# A nanobody against a clostridial DUF3343 protein

An isoleucine near the target's C-terminus meets two nanobody loops at once, offering its side chain for packing and its backbone for hydrogen bonding. The target is a DUF3343 domain-containing protein from Clostridium, possibly just one domain of it. Every structure and binding effect here is predicted by computation, not measured in a laboratory.

Target sequence: METYENEFIIVFQSYNQAMLLYSELIKMGCKVQMVSTPCNLTKGCSQSITFSTIDIRKIIDALENNNMKVAGIYKIIKNNNYVNYIPIQRA

Starting nanobody: EVQLVESGGGLVQPGGSLRLSCVGSGRDVFLLQAGWYRQAPGQEPEFLARIMLTGNTYYADSVKGRFTISRDLAKSTVYLQMDYLKPEDTAVYYCNALGVLEVGDAWGQGTQVTVSS

Folding the sequences together gives this model.
Amino acid sequence: METYENEFIIVFQSYNQAMLLYSELIKMGCKVQMVSTPCNLTKGCSQSITFSTIDIRKIIDALENNNMKVAGIYKIIKNNNYVNYIPIQRA
Amino acid sequence: EVQLVESGGGLVQPGGSLRLSCVGSGRDVFLLQAGWYRQAPGQEPEFLARIMLTGNTYYADSVKGRFTISRDLAKSTVYLQMDYLKPEDTAVYYCNALGVLEVGDAWGQGTQVTVSS
């Protein structure tokens, strides 16, 4: 049974988007992780960022400050044997 | 547990306008996503509008251009502005939200909108 430590995942349109946002979020003091994009969410970028509830507002600020349109943002819901991804932002 | 309460429904003439409000419990209730649906008697529920994390909005074709979803996060409130109302818009209107900590959607109990002469 797999679980993620953070509760949300950002899927990017490009590797460059992922690296830019990651750098900014670290500078803002966010507790984020760079991870491989889950196969069922892949849209051509192999890297994603996970984050928790405490950083949601900083994530929004970072996206707006950079005029960044990501491929998607999902809430991660685990159940007994599976991880479900519920979209909370679309491209 | 998240609780949602709709208000602002009522009787309105065709061509009129009405604004629905949905007040939620807690500061972050509408942060992730919130939406509006309606159901007329004997019909399946119909999606109307959704607002998502960064404020992007989505509408059903049947209401695009006439209905507008918005939110005020500081007041924990989501709105549905309904313009150019038609008798076909008569239904019970429900709001919903995906809460930050919850695994499923929260739903209100609904508010009746009746469009009739």

That isoleucine is Ile88, in a strand beside a helix. Numbering runs sequentially along each chain rather than following an antibody scheme. Each round mutates the template, the best nanobody so far, and is compared with it.

## The strand and its neighbors

Problem: Binder Leu32, in CDR1, rests against target Phe8 and Ile88. Does the p.Leu32Phe variant hold onto the target as well as before?

Solution: No, its predicted hold is far weaker, and no reliable bound structure emerges. Phenylalanine is also hydrophobic, but its rigid ring may not fit here.

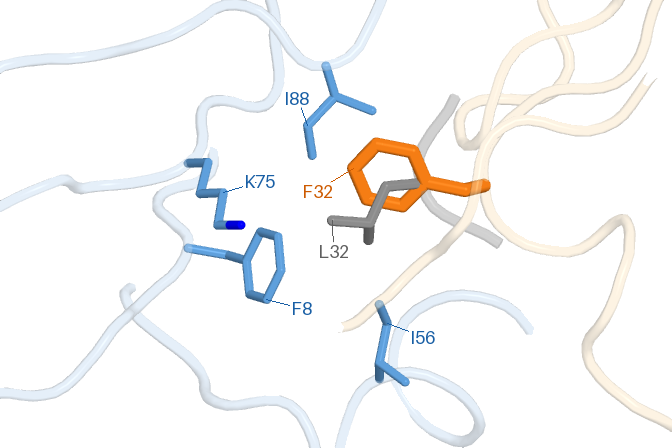
The mutation p.Leu32Phe is shown near target Phe8, Ile56, Lys75 and Ile88, with the old side chain gray, the new one orange and target residues blue. The close-ups each come from a single predicted structure, whose polar contacts are dashed; a bond that most other predictions lack is treated as absent in the text.

Problem: Binder Thr54, in CDR2, packs and hydrogen-bonds with target Gln89, while Leu98, in CDR3, lies against target Lys75 and Ile86. Do p.Thr54Ser and p.Leu98Tyr leave the target bound more firmly?

Solution: No, far less firmly in the prediction, which finds no convincing placement. Serine lacks a methyl group and tyrosine adds bulk, so either could be responsible.

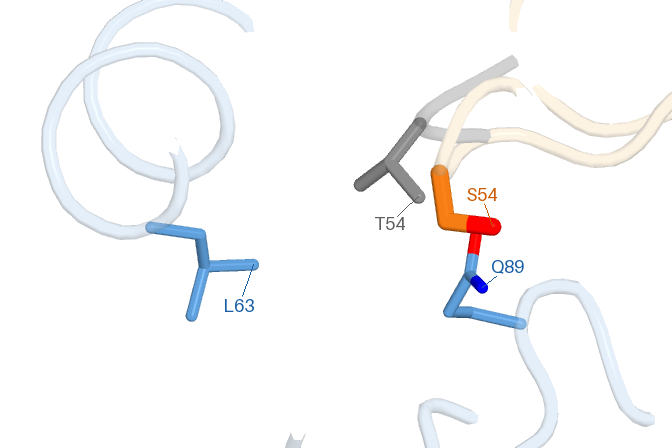
Here p.Thr54Ser is laid onto the template's pose beside target Leu63 and Gln89.

Problem: Binder Val100, in CDR3, touches target Thr53 and Ile56, and its backbone hydrogen-bonds to target Lys75. Does p.Val100Gln, together with p.Leu98Tyr, disrupt association?

Solution: Yes, predicted association is severely disrupted, and the binding geometry is uncertain. Tyr98 recurs and is therefore a suspect, but polar glutamine may also suit valine's hydrophobic contact poorly.

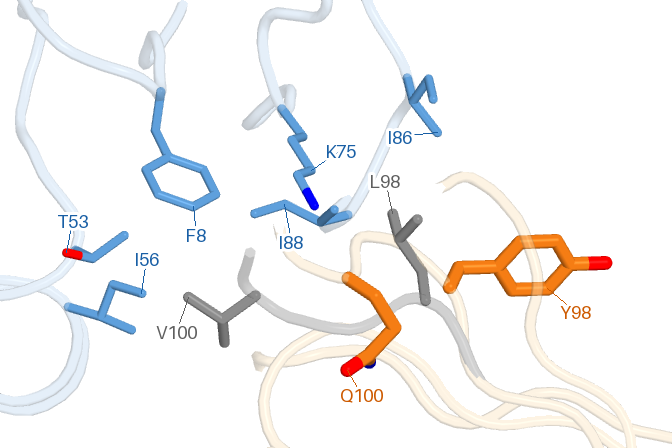
The p.Val100Gln and p.Leu98Tyr variant is laid onto the template's pose near target Phe8, Thr53, Ile56, Lys75, Ile86 and Ile88.

Problem: Binder Tyr58, in CDR2, only grazes target Arg90 and Ala91. Does the p.Tyr58Phe variant hold on as well?

Solution: Yes, about as well by computation, and the template stays. Phe58 settles against target Arg90, whose backbone gains a hydrogen bond from binder Asn56. The hydroxyl seems dispensable.

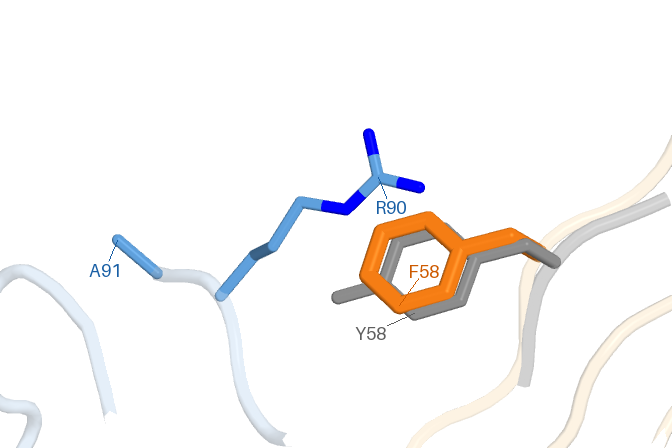
This view shows p.Tyr58Phe with target Arg90 and Ala91.

Problem: Binder Met52, in CDR2, stretches along target Pro87, Ile88, Gln89 and Arg90. Does p.Met52Ser leave the target bound more firmly?

Solution: No, the modelled binding is much weaker. Ser52 packs and hydrogen-bonds with target Gln89 alone, and binder Leu98 loses target Ile86. A small polar group apparently cannot replace broad nonpolar coverage.

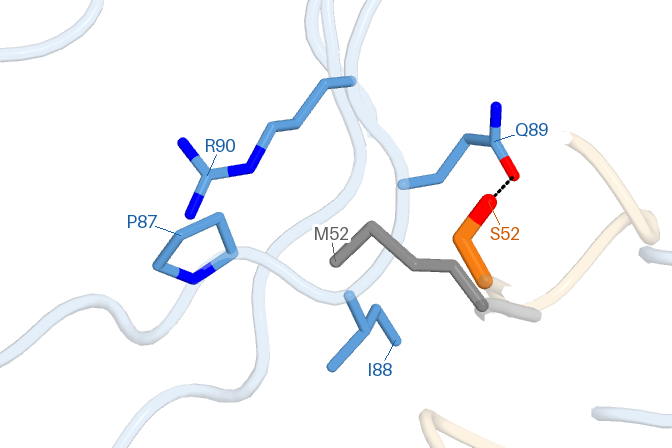
The mutation p.Met52Ser appears beside target Pro87, Ile88, Gln89 and Arg90.

Problem: Binder Gly99, in CDR3, hydrogen-bonds through its backbone to target Lys75. Does p.Gly99Asn, combined with p.Leu32Phe at the Phe8 and Ile88 contact, disrupt association?

Solution: Yes, drastically in the prediction, leaving no trustworthy complex. Phe32 does comparable damage alone, so we learn little about Asn99.

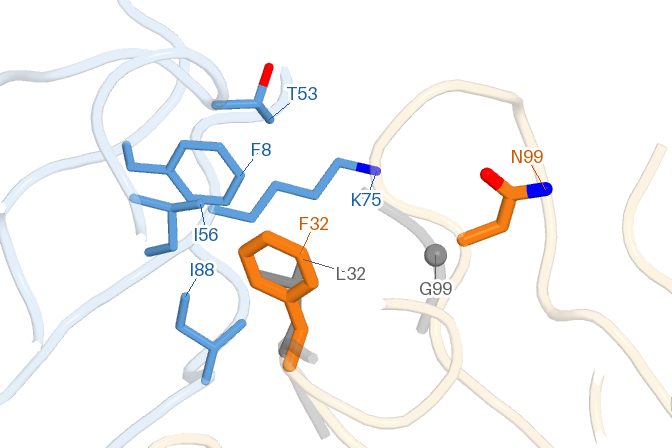
Both p.Leu32Phe and p.Gly99Asn are shown with target Phe8, Thr53, Ile56, Lys75 and Ile88.

Problem: Return to binder Leu32, against target Phe8 and Ile88. Does the p.Leu32Trp variant hold on as well?

Solution: No, its expected hold is far poorer, again without a dependable structure. Both aromatics behave alike, suggesting room for leucine but not for a ring.

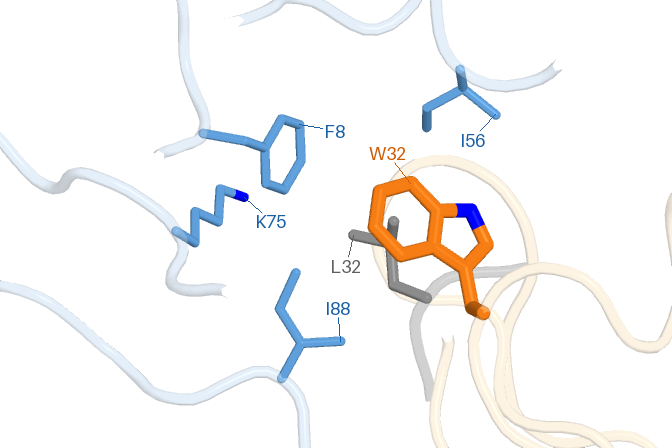
Here p.Leu32Trp sits near target Phe8, Ile56, Lys75 and Ile88.

Problem: Binder Met52 spans target Pro87 through Arg90, and the backbone of Glu102, in CDR3, bonds to target Lys75. Do p.Met52Leu and p.Glu102Lys bind the target more firmly?

Solution: No, less firmly, as computed. Leu52 reaches only target Ile88, and binder Val100 loses target Ile56. Lys102 keeps the backbone bond but brings positive charge near target Lys75. Reduced coverage, repulsion or both may contribute.

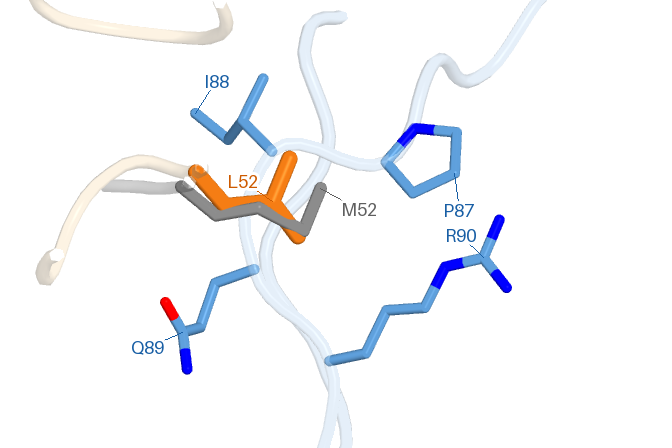
This close-up shows p.Met52Leu with target Pro87, Ile88, Gln89 and Arg90.

Problem: Consider binder Met52 and the same four target residues. Does p.Met52Phe disrupt association?

Solution: No, predicted association is promoted, and this variant becomes the template. Phe52 covers target Ile88, Gln89 and Arg90, though not Pro87. Binder Gln33 now packs against target Ile88, Asn56 hydrogen-bonds to target Gln89, and Tyr58 leans on target Arg90. The flat ring probably covers this strand better and helps seat its neighbors.

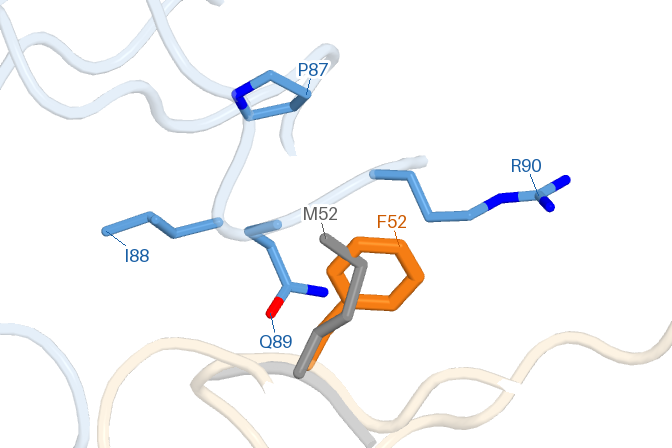
The mutation p.Met52Phe is drawn with target Pro87, Ile88, Gln89 and Arg90.

## The helix beside the strand

Problem: Binder Thr54 packs against target Gln89 and hydrogen-bonds to it through both side chain and backbone. Does the p.Thr54Leu variant hold on as well?

Solution: Yes, about equally in the model, so Thr54 stays. Leu54 gives up the side-chain bond but reaches target Ile60 in the helix, while binder Gln33 loses its packing against target Ile88. Gains and losses seem to cancel.

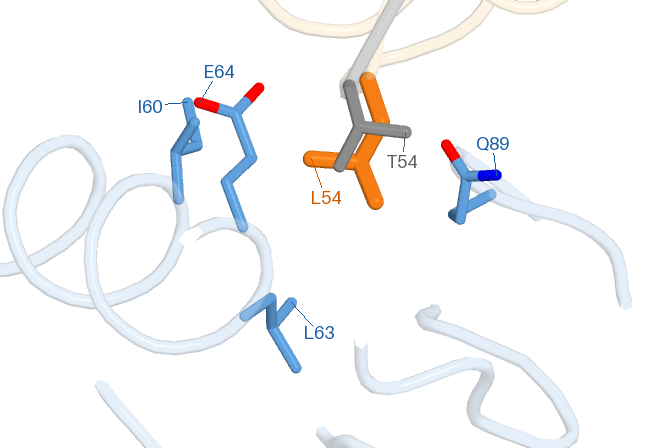
Here p.Thr54Leu appears among target Ile60, Leu63, Glu64 and Gln89.

Problem: Binder Asp28, in CDR1, forms a salt bridge with target Arg57 in the starting design but has no stable contact in this template. Does p.Asp28Ile leave the target bound more firmly?

Solution: No, less firmly by prediction. Ile28 just brushes target Arg57, and binder Gln33 slips off target Ile88. Negative charge may help near arginine even without a persistent bridge, though the contacts do not settle this.

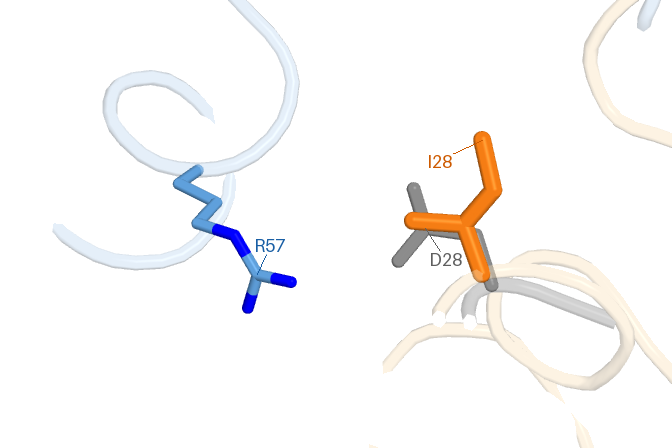
This view shows p.Asp28Ile beside target Arg57.

Problem: Binder Leu98 lies against target Lys75 and Ile86, while Val100 touches target Thr53 and Ile56 and bonds to Lys75. Do p.Leu98Thr and p.Val100Gly disrupt association?

Solution: Yes, the computed disruption is large. Both smaller residues make only glancing contact. Binder Leu53 gains target Ile56, but Leu31 loses it, and Gln33 loses target Ile88. Lost hydrophobic bulk is a likely cause, though we cannot apportion it.

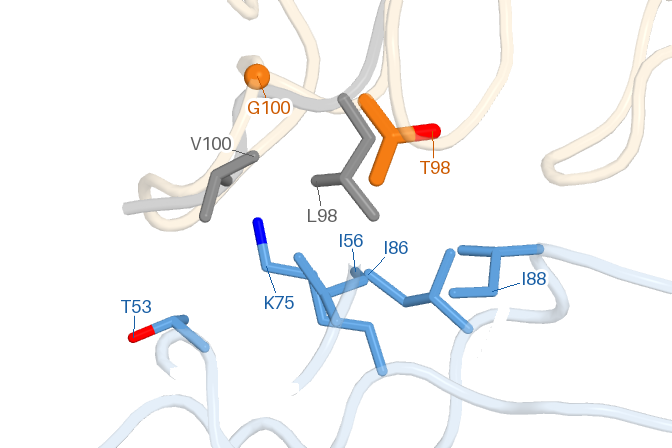
The mutations p.Leu98Thr and p.Val100Gly are shown with target Thr53, Ile56, Lys75, Ile86 and Ile88.

## Around Gln89 and Lys75

Problem: Binder Gln33, in CDR1, hydrogen-bonds to the backbone of target Pro87 and touches target Ile88. Binder Asn56, in CDR2, hydrogen-bonds to target Gln89. With p.Gln33Thr and p.Asn56Ile, does the nanobody hold on as well?

Solution: Yes, and even better in the prediction, so both mutations enter the template. Both hydrogen bonds disappear, but Thr33 still touches target Ile88, and binder Ile56 packs along target Gln89 and Arg90. These long polar side chains have carbon stems that may reward hydrophobic contact. Neither mutation is tested alone, so the credit belongs to the pair.

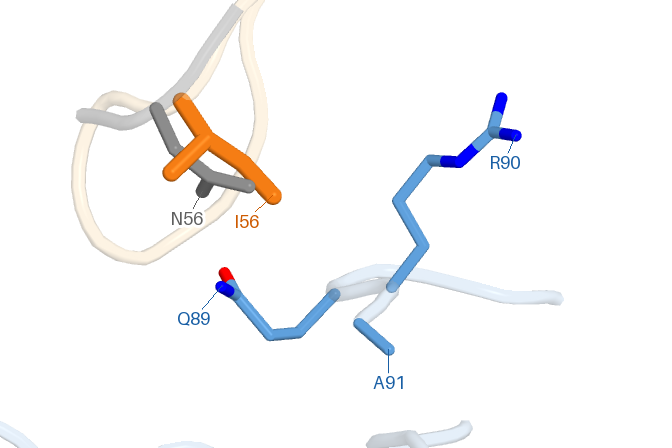
Here p.Asn56Ile is drawn with target Gln89, Arg90 and Ala91.

Problem: Binder Thr54 still packs and bonds with target Gln89, and the Glu102 backbone bonds to target Lys75. Do p.Thr54Leu and p.Glu102Asp bind the target more firmly?

Solution: No, about as firmly by computation, and neither is kept. Leu54 trades its side-chain bond for target Ile60 and Leu63, while binder Ile56 loses target Arg90. Asp102 preserves both charge and backbone bond, so it probably changes little.

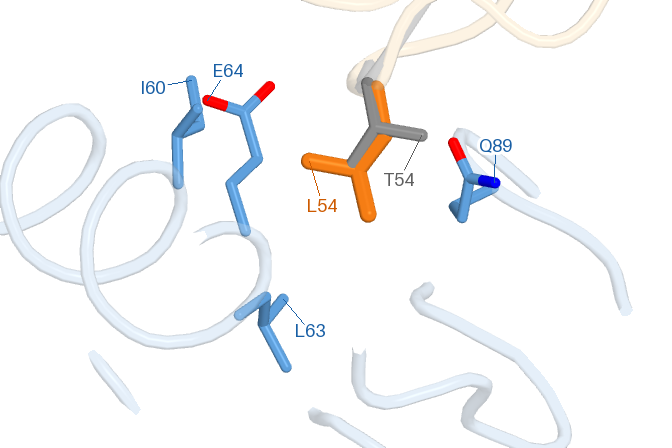
This close-up shows p.Thr54Leu with target Ile60, Leu63, Glu64 and Gln89.

Problem: Does p.Thr54Leu alone, at this template's Gln89 contact, disrupt association?

Solution: No, predicted association is essentially unaffected, and the template stands. Leu54 again reaches target Ile60 and Leu63, but binder Ile56 loses target Arg90 and Val100 loses target Ile56. The similar result suggests that Asp102 hides no substantial benefit or cost.

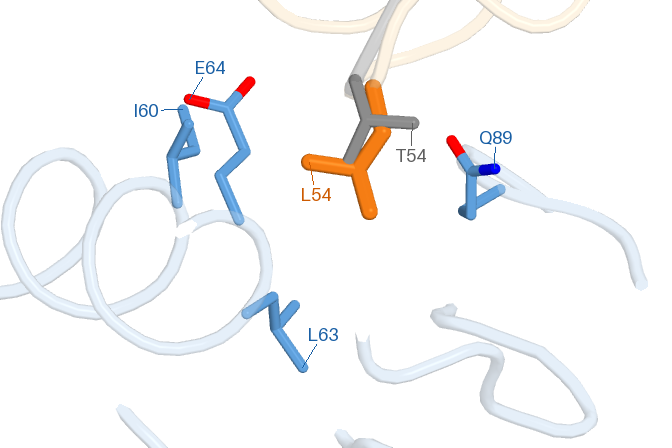
The single mutation p.Thr54Leu appears near target Ile60, Leu63, Glu64 and Gln89.

Problem: Binder Val100 touches target Thr53 and Ile56 and, like Glu102, bonds to target Lys75 through its backbone. With p.Val100Leu and p.Glu102Asp, does the nanobody hold on as well?

Solution: Yes, about as well in the model, so the template is unchanged. Both backbone bonds survive. Leu100 keeps target Thr53, and binder Leu53 takes over the contact with target Ile56, plausibly compensating.

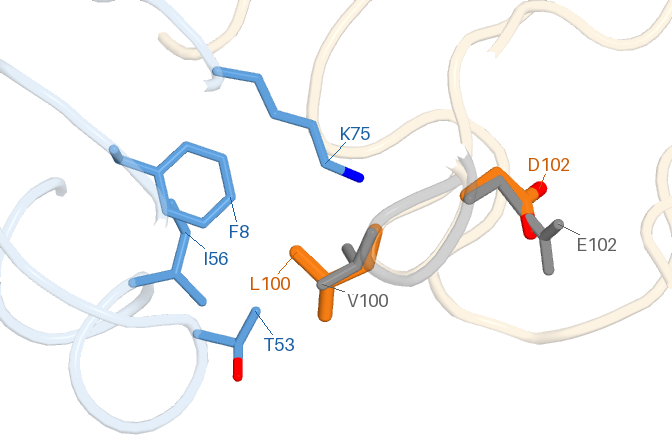
Both p.Val100Leu and p.Glu102Asp are drawn with target Phe8, Thr53, Ile56 and Lys75.

Problem: Binder Phe52 covers target Ile88, Gln89 and Arg90. Does p.Phe52Asp leave the target bound more firmly?

Solution: No, predicted binding falls sharply, with no credible bound arrangement. Aspartate could in principle pair with arginine, but it probably sacrifices too much nonpolar surface and is costly to bury.

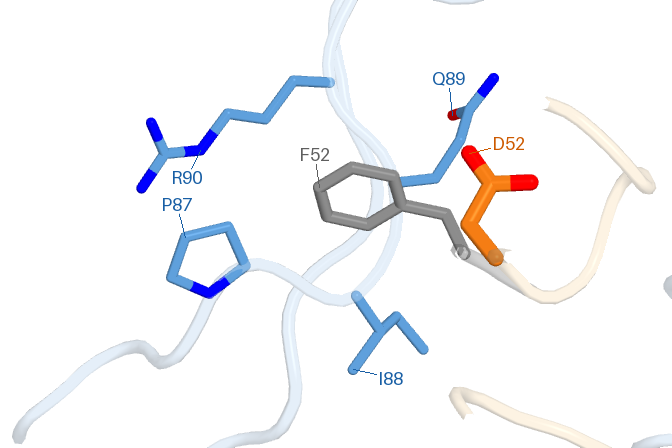
Here p.Phe52Asp is shown beside target Pro87, Ile88, Gln89 and Arg90.

## The whole interface

The best design carries p.Gln33Thr, p.Met52Phe and p.Asn56Ile. It is predicted to bind far better than the starting nanobody, with a confidently modelled interface.

Final nanobody: EVQLVESGGGLVQPGGSLRLSCVGSGRDVFLLTAGWYRQAPGQEPEFLARIFLTGITYYADSVKGRFTISRDLAKSTVYLQMDYLKPEDTAVYYCNALGVLEVGDAWGQGTQVTVSS

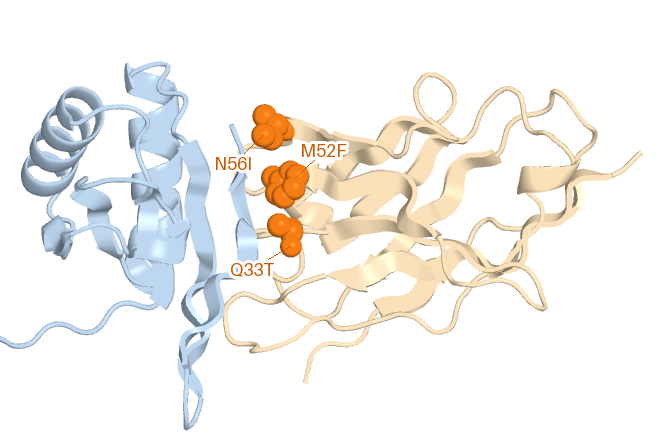
The whole final complex shows the target in pale blue, the binder in pale orange and the side chains changed from the start as orange spheres.

What does this target want? The predictions favor nonpolar coverage of its Ile88 to Arg90 stretch: phenylalanine at binder position 52, supported by the Thr33 and Ile56 pair. Binder Leu53 pairs backbones with target Ile88 in the model, and Leu32 suits the space beside target Phe8. In CDR3, they favor medium aliphatic side chains at 98 and 100, with backbone bonds from 99, 100 and 102 to target Lys75. Position 54 accepts threonine or leucine, 58 tyrosine or phenylalanine, and 102 either acidic residue.

The predictions disfavor aromatics at 32, small polar or acidic residues at 52, isoleucine in place of Asp28, and shrinking 98 and 100 together. Tyrosine at 98 and lysine at 102 also warrant caution, though each is tested only alongside another mutation.